The starting design was an antibody Fv set against a mostly helical face of an RNA polymerase sigma factor. The structures and binding effects described here are plausible, but they are predictions rather than measurements.

Target: MGASTNKPDQHLRYEAQYKLDGPDGVKALLADYTTLRQRRFLGDMAACDILIDLERAIELAALTGKQYKALRLVYFDDLSQTQAGASLGVRQDVVAQHIAVAVNKIADIYYYWASHGEGYGYTKGAI

Starting design: VH: EVQLVESGGGLVKPGGSLRLSCAASGFTSPNPLIHWVRQTPEKRLEWVATIYLGTGDTYFPDSVKGRFTISRDNAKNSLYLQMNSLRAEDTAVYYCARLFSSFYGRTRGYKAVWGQGTTVTVSS VL: DIVMTQTPLSLSVTPGQPASISCKSSQRLTTFFGRNALNWYLQKPGQSPQLLIYYASSRASGVPDRFSGSGSGTDFTLKISRVEAEDVGVYYCMQTMVVQPTFGGGTKVEIK

Co-folded model of the target and the binder:
């Protein structure tokens, strides 16, 4: 008899952990990206789901080229904001501004989903 | 099924104005982006506007910025593209579309939705 | 802006023969999730564009398996293994990487 038969849905556990309708939760998810990819590779279905949703949120966020590049350099290429600035030909504070806007746009997608009965904890039927 | 229907096209002289409509039938979508794309007589596709329905933010290329605006009427589930100071190069078939469709929920699929188009002719 | 360059401008193809269309982007279209942000559309005569391929290689619902997409980074190809009369029209690539979608110039496919 394993406790595994009584475990709550791991998908809901990640939703509570990140609070994705705000920018701090989105940053936390982005910071954990590599760890969640490893969990997905090892068969964690909740990690698969949250990463698919993150990918969709970024696609829908309507990021500018500069916002996308800043996000990629810092969170996926593991550069400091100063290093990302050097790569983009701008100061670190400009990189920080692009990331802040990008993160807010991503959080707005999760908020939009929740407001329309979609996403984590979603009950279908909102118009 | 989701459909988008454009209307309001016609013949107008240079410097004139038109308002195009895009009516969505039967739903709200989890995709908050709606685009306007035009097809020139040479069959080139050009993006001309995007609205993010969550905040109402709008985006335009430099070629139409300042001349085109988007408004919406949520009660009628409709968007309007206001086109001012029209030029001959604005002659095109105008489509409203959802171009950046991704998966909805956990189901497989990718949906792109285009209307049937409305023709705008700007000619002396 | 991300510039999309499509070749050839036109193809005249004998029915049953293969066809190949190239699309090159001015910037990398591979996302940090490993997907390629490139779609292919077909506009048949008198119709609106319809989605054929998304993410460079995934066929949209109802698209025959004679259509295949490939490529990554900046270089992408659409192939039709055996062209049929219903495949006539103008083919476009479009990037989905950023808020400002951009299209290739189009490739007209005809039967000769």
């Amino acid at each position: 008899m394993g406790a595994s038969t009584n475990k709550p849905d791991q998908h809901l556990r990640y939703e509570a952990q990140y609070k994705l309708d705000g920018p701090d939760g989105v940053k936390a998810l982005l910071a954990d990206y590599t760890t969640l990819r490893q969990r997905r590779f090892l068969g964690d279905m909740a990690a698969c789901d949250i990463l698919i949703d993150l990918e969709r949120a970024i696609e829908l966020a309507a990021l500018t080229g500069k916002q996308y590049k800043a996000l990629r350099l810092v969170y996926f290429d593991d550069l400091s904001q100063t290093q990302a600035g050097a790569s983009l030909g701008v100061r670190q504070d400009v990189v920080a501004q692009h990331i802040a806007v990008a993160v807010n746009k991503i959080a707005d997608i999760y908020y939009y989903w929740a407001s329309h009965g979609e996403g984590y904890g979603y009950t279908k039927g909102a118009i | 099924e989701v459909q988008l229907v454009e209307s309001g096209g016609g013949l107008v002289k240079p410097g004139g104005s038109l308002r195009l409509s895009c009516a969505a039938s039967g739903f709200t979508s989890p995709n908050p982006l709606i685009h306007w794309v035009r097809q020139t007589p040479e069959k080139r596709l050009e993006w001309v506007a995007t609205i993010y329905l969550g905040t109402g933010d709008t985006y335009f290329p430099d070629s139409v910025k300042g001349r085109f605006t988007i408004s919406r009427d949520n009660a009628k589930n409709s968007l309007y593209l206001q086109m001012n100071s029209l030029r001959a190069e604005d002659t095109a078939v105008y489509y409203c579309a959802r171009l950046f469709s991704s998966f909805y929920g956990r189901t497989r699929g990718y949906k792109a939705v285009w209307g049937q188009g409305t023709t705008v002719t700007v000619s002396s | 802006d991300i510039v999309m360059t499509q070749t050839p401008l036109s193809l005249s193809v004998t029915p049953g023969q293969p066809a190949s269309i190239s699309c090159k982007s001015s910037q990398r279209l591979t996302t940090f999730f490993g997907r390629n942000a490139l779609n292919w559309y077909l506009q048949k005569p008198g119709q609106s564009p319809q989605l054929l391929i998304y993410y460079a290689s995934s066929r949209a619902s109802g698209v025959p398996d004679r259509f295949s997409g490939s490529g990554s980074g900046t270089d992408f190809t659409l192939k039709i293994s055996r062209v049929e009369a219903e495949d006539v029209g103008v083919y476009y690539c479009m990037q989905t990487m950023v808020v400002q979608p951009t299209f290739g110039g189009g490739t007209k496919v005809e039967i000769k």

Binder residues carry HC (heavy chain) or LC (light chain), and unprefixed residues belong to the target. Numbering runs sequentially along each chain rather than following an antibody scheme.

In CDR-L1, LC F32 and LC F33 covered a largely hydrophobic patch including Y33, L54, I58 and F76. LC R35 paired with E55, LC Y55 hydrogen-bonded to E59, and LC V99 bonded backbone to backbone with L63. The heavy chain lay across L60 and residues from D108 to E118.

### Mutant 1: HC P32Y

When HC P32Y was modeled, the complex was destabilized. This CDR-H1 proline had rested against L60 and Y112. Tyrosine may have been too bulky there, but the mutant gave no reliable structure to check.

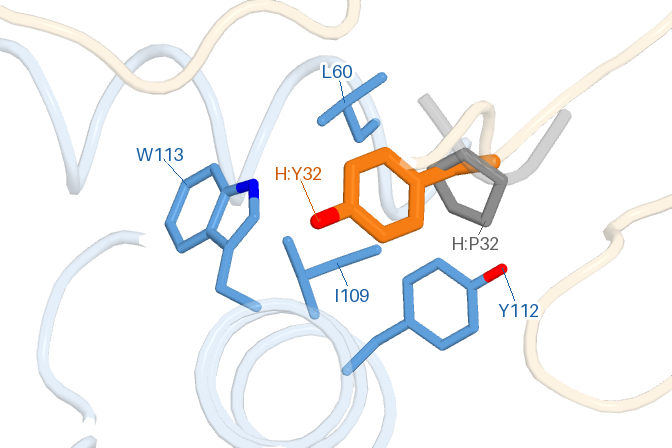
HC P32Y near target L60, Y112 and W113, with the old side chain gray, the new one orange and target residues blue. In every panel, a dashed line is a polar contact in that particular model; only those that persist from model to model count as bonds in the text.

### Mutant 2: HC R106Y

The HC R106Y variant looked like a worse binder than the starting design in the predictions. The CDR-H3 arginine had only grazed D53, and the mutant could not be placed with confidence, so the contacts left the loss unexplained.

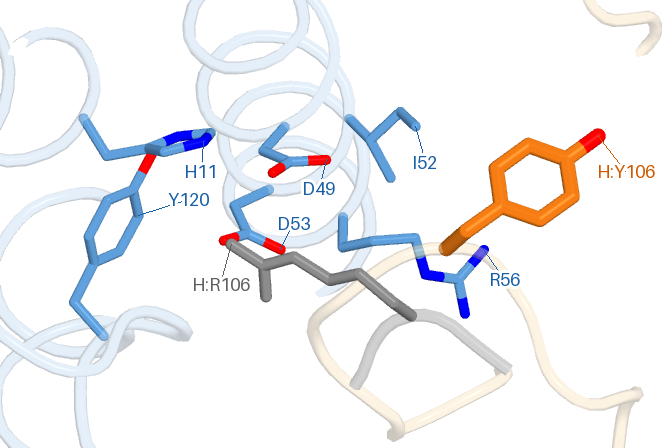
HC R106Y near target D49, D53 and R56.

### Mutant 3: LC M97L

The LC M97L variant was predicted to bind better and became the current lead. Both side chains leaned on Y68 from CDR-L3. Leucine is branched and less flexible, so it may have made that contact at a lower entropic cost.

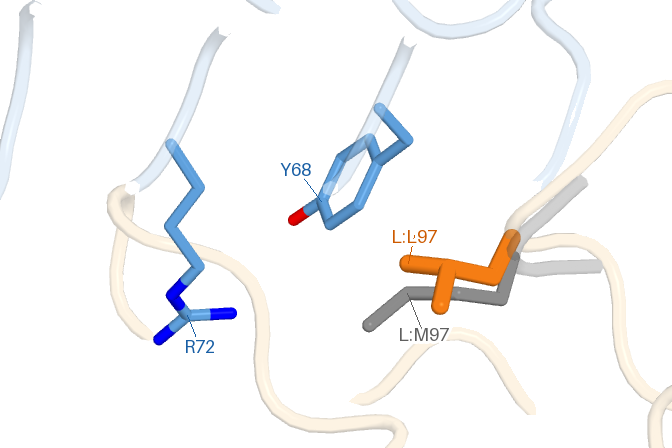
LC M97L beside target Y68 and R72.

### Mutant 4: HC Y52R

In this binder, HC Y52R did not appreciably alter predicted binding and was set aside. The CDR-H2 tyrosine had lain against D108 and I109, hydrogen-bonding to the D108 backbone. Arginine bonded to the L60 backbone instead, and the binder shifted. New packing on Y112, A62 and D53 apparently offset losses that included CDR-H1 hydrogen bonds to Y112 and W113.

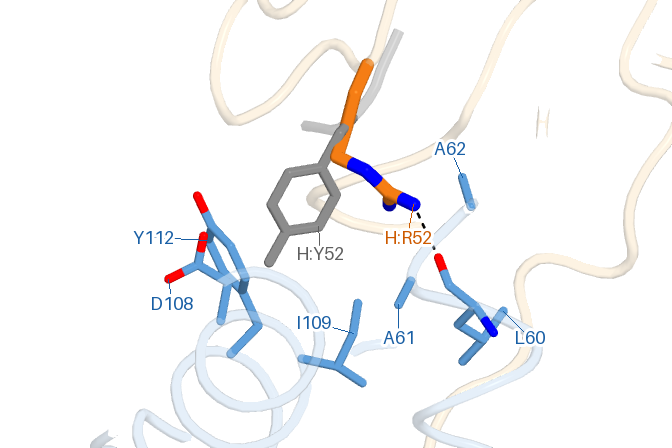
HC Y52R with target L60, D108 and I109.

### Mutant 5: HC S102G and LC F33H

Computed binding after HC S102G plus LC F33H was weaker. In CDR-H3, glycine replaced serine's packing against R56 with a backbone hydrogen bond. Histidine reached R40 and L51 and kept E55, but gave up Y33, L54 and I58. A polar ring plausibly suited that greasy patch less well, though neither mutation was tested alone.

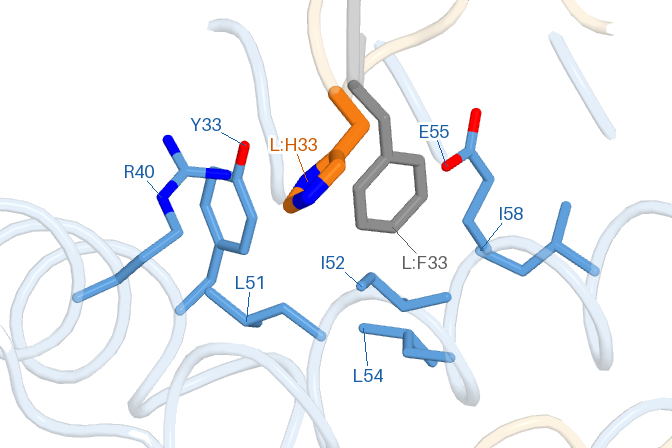
LC F33H among target Y33, R40, L54, E55 and I58.

### Mutant 6: LC R28Q

When LC R28Q was modeled, the complex was essentially unaffected, and the current lead stood. Glutamine removed a CDR-L1 positive charge near R72 and hardly touched that residue, suggesting that the repulsion had cost little.

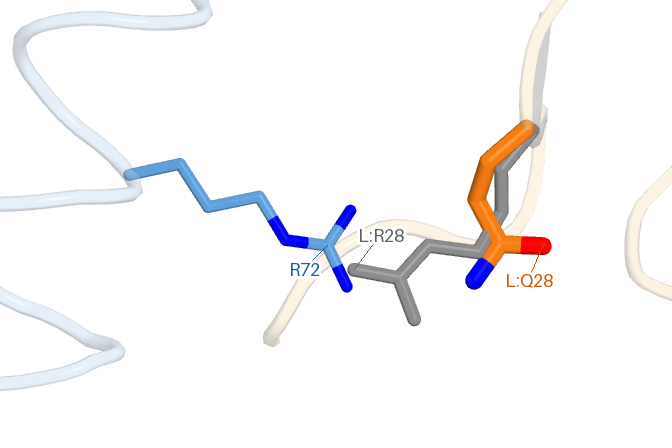
LC R28Q near target R72.

### Mutant 7: LC F32Y

The modeled LC F32Y variant looked like a worse binder than the current lead. Phenylalanine had contacted I58, Y68, R72 and F76. Tyrosine retained only F76, along with the backbone hydrogen bond to Y33. The added hydroxyl was perhaps hard to accommodate in this mostly nonpolar spot.

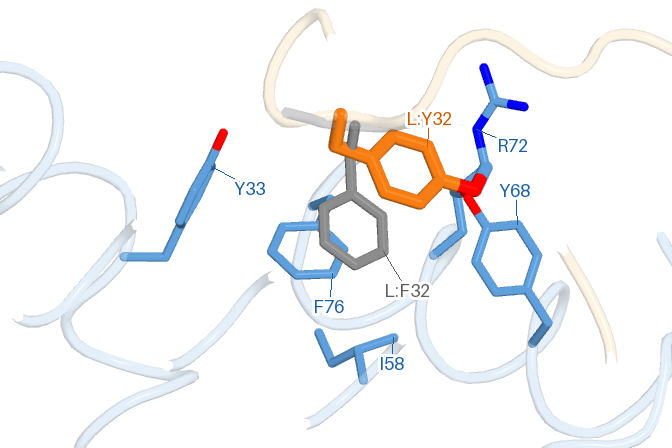
LC F32Y with target I58, Y68, R72 and F76.

### Mutant 8: HC Y110R and LC V98M

The variant with HC Y110R and LC V98M was predicted to bind far worse. HC Y110 in CDR-H3 had only brushed E59, while LC V98 in CDR-L3 had sat against T64. With two changes and no trustworthy structure, the cause remained open.

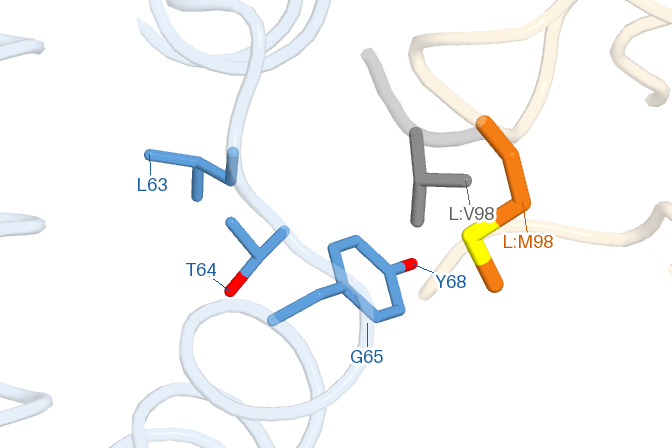
LC V98M near target L63, T64, G65 and Y68.

### Mutant 9: HC P30S

In this binder, HC P30S boosted predicted binding and was carried forward. Serine kept the backbone hydrogen bond to W113 and added no contact, so the contacts did not explain the gain. Releasing proline's backbone constraint may have let CDR-H1 settle more comfortably.

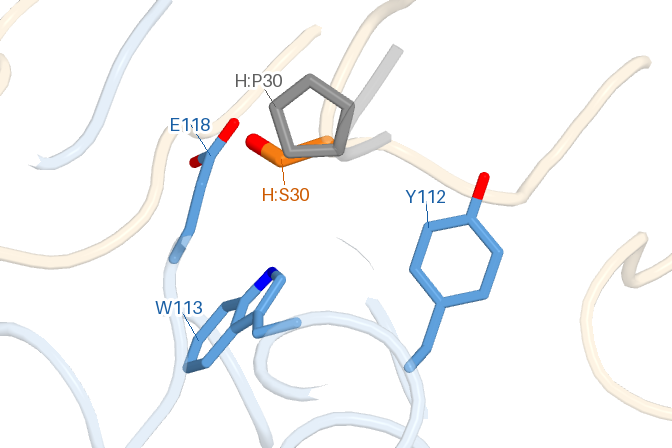
HC P30S with target Y112, W113 and E118.

### Mutant 10: LC F32P

Predicted binding after LC F32P was stronger, and the mutation joined the current lead. Proline kept the Y33 backbone bond and F76 contact, touched R72, and let go of I58 and Y68. Neighboring LC F33 also reached F76. Tyrosine had produced similar contact changes with the opposite outcome, so proline's advantage may have come from its compactness or from stiffening the loop.

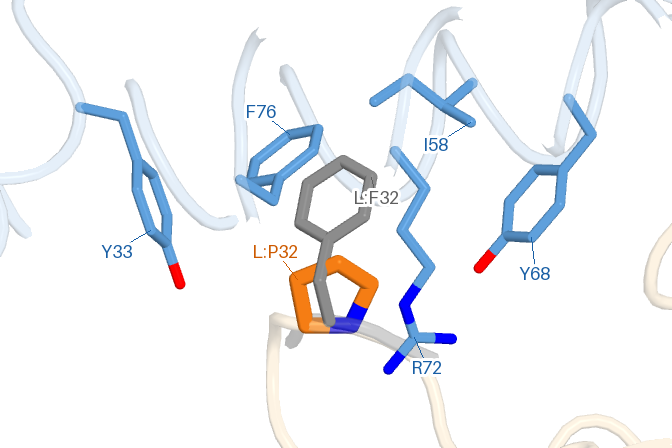
LC F32P with target Y33, R72 and F76.

### Mutant 11: HC Y52R

When HC Y52R was modeled on this newer lead, the complex was about as stable as before, and the mutation was not kept. This time arginine formed a salt bridge with D108 and bonded to the backbones of A61 and K105. Those polar contacts seemed merely to compensate for what tyrosine had provided.

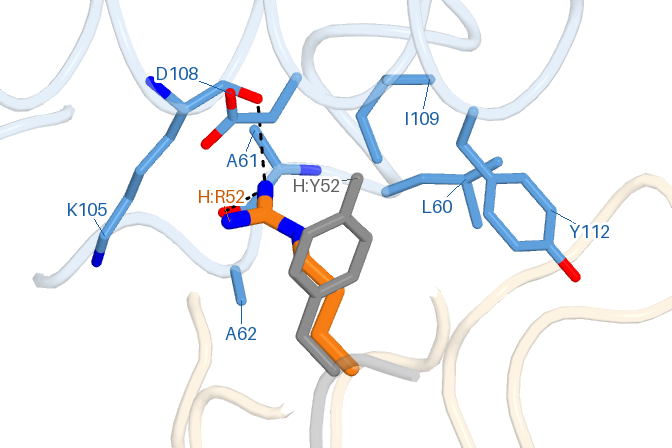
HC Y52R with target A61, K105 and D108.

### Mutant 12: HC Y52R and LC Q100E

The variant combining HC Y52R with LC Q100E looked like a better binder in the predictions and became the current lead. Arginine exchanged tyrosine's D108 and I109 contacts for a bond to the L60 backbone. In CDR-L3, where glutamine had made no lasting contact, glutamate lay against T64 and hydrogen-bonded to the G65 backbone, a natural role for a carboxylate at the start of a helix.

The binder shifted, bringing HC Y59 onto T64 and HC Y104 onto Y112 while CDR-H1 lost backbone bonds. Since HC Y52R alone had been neutral, LC Q100E probably mattered, either by itself or in partnership with the arginine.

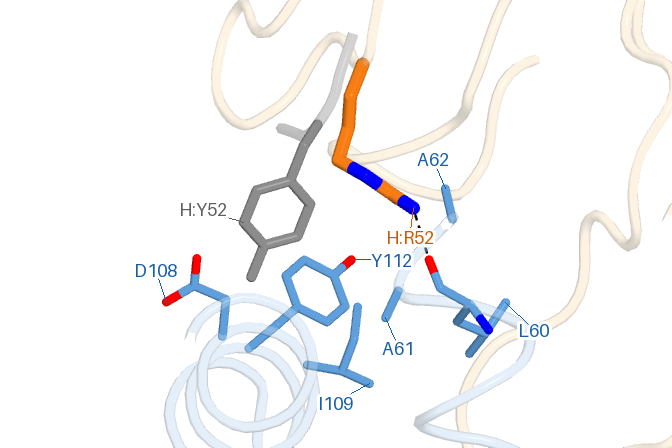
HC Y52R in the double mutant, with target L60, D108 and I109.

### Mutant 13: HC R106T and LC F33L

The variant with HC R106T and LC F33L was predicted to bind worse. HC R106 had by now formed a salt bridge with D53, which threonine traded for a hydrogen bond to E118. Leucine gained R37 but lost L51 and I58, and the binder moved, breaking heavy-chain contacts with L60, A62 and T64. Leucine may have underfilled the patch, but the two effects could not be separated.

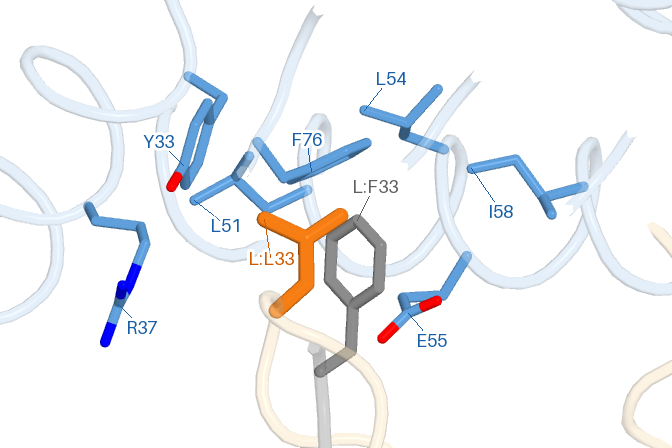
LC F33L among target Y33, R37, L51, I58 and F76.

### Mutant 14: HC R106Y

On the current lead, HC R106Y left predicted binding about unchanged and was not adopted. Tyrosine lay against R56 in place of the D53 salt bridge, and LC R35 lost its pairing with E59. The same mutation had hurt the starting design, so its effect probably depended on how the binder sat.

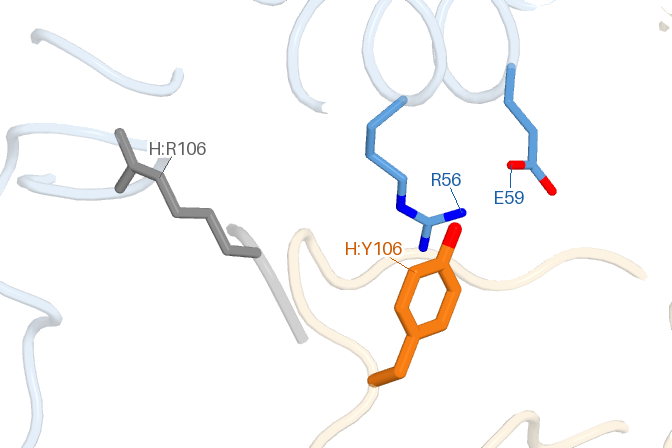
HC R106Y near target R56 and E59, with the old binder overlaid on the new pose.

### Mutant 15: HC T28W

Computed binding after HC T28W was about the same, so threonine stayed. Neither residue engaged the target steadily from this CDR-H1 position, and a new contact between HC R106 and Y120 brought no evident benefit.

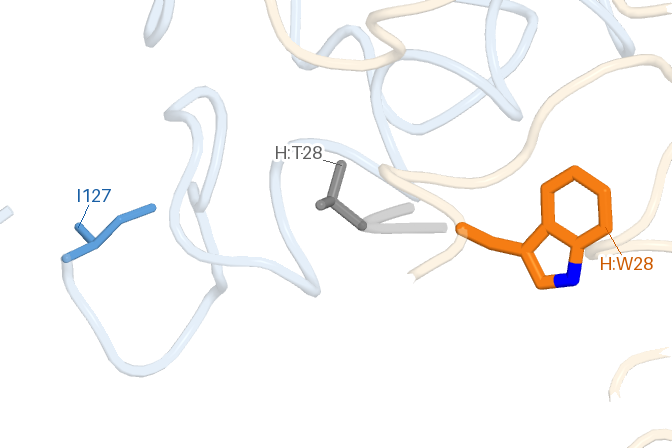
HC T28W with target I127.

### What the predictions favor

The best design was mutant 12, predicted to bind far better than the start. It carried HC P30S, HC Y52R, LC F32P, LC M97L and LC Q100E.

Final design: VH: EVQLVESGGGLVKPGGSLRLSCAASGFTSSNPLIHWVRQTPEKRLEWVATIRLGTGDTYFPDSVKGRFTISRDNAKNSLYLQMNSLRAEDTAVYYCARLFSSFYGRTRGYKAVWGQGTTVTVSS VL: DIVMTQTPLSLSVTPGQPASISCKSSQRLTTPFGRNALNWYLQKPGQSPQLLIYYASSRASGVPDRFSGSGSGTDFTLKISRVEAEDVGVYYCMQTLVVEPTFGGGTKVEIK

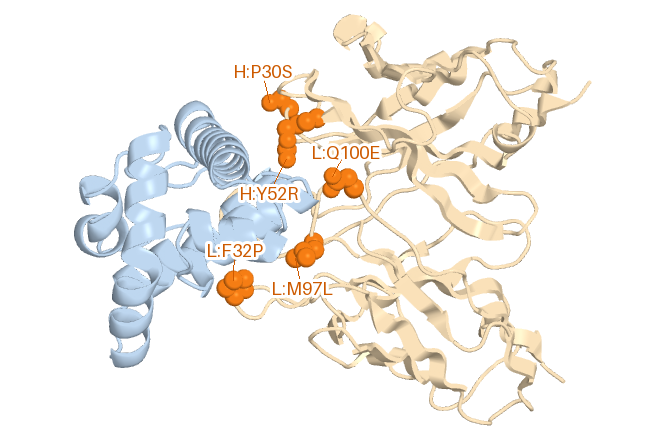
The final complex, with the target pale blue, the binder pale orange and side chains that differ from the start as orange spheres.

The predictions favored hydrophobic cover for the patch around Y33, L54, I58 and F76, supplied by LC F33 with a compact LC P32 beside it. Along target residues 62 to 68, they favored aliphatic side chains at LC L97, LC V98 and LC V99, plus a hydrogen-bond acceptor at LC E100 in combination with HC R52. The acidic E55 and E59 were met by a cation, LC R35, and a hydrogen-bond donor, LC Y55. On the heavy chain, the aromatic HC Y104 covered L60 and Y112, and serine was preferred to proline at HC position 30.

The models argued against tyrosine at position 32 of either chain. Replacing LC F33, or combining HC Y110R with LC V98M, also looked unfavorable, though that evidence came only from double mutants. Adding a salt bridge, removing a like charge or placing bulk outside the interface did not by itself improve predicted binding.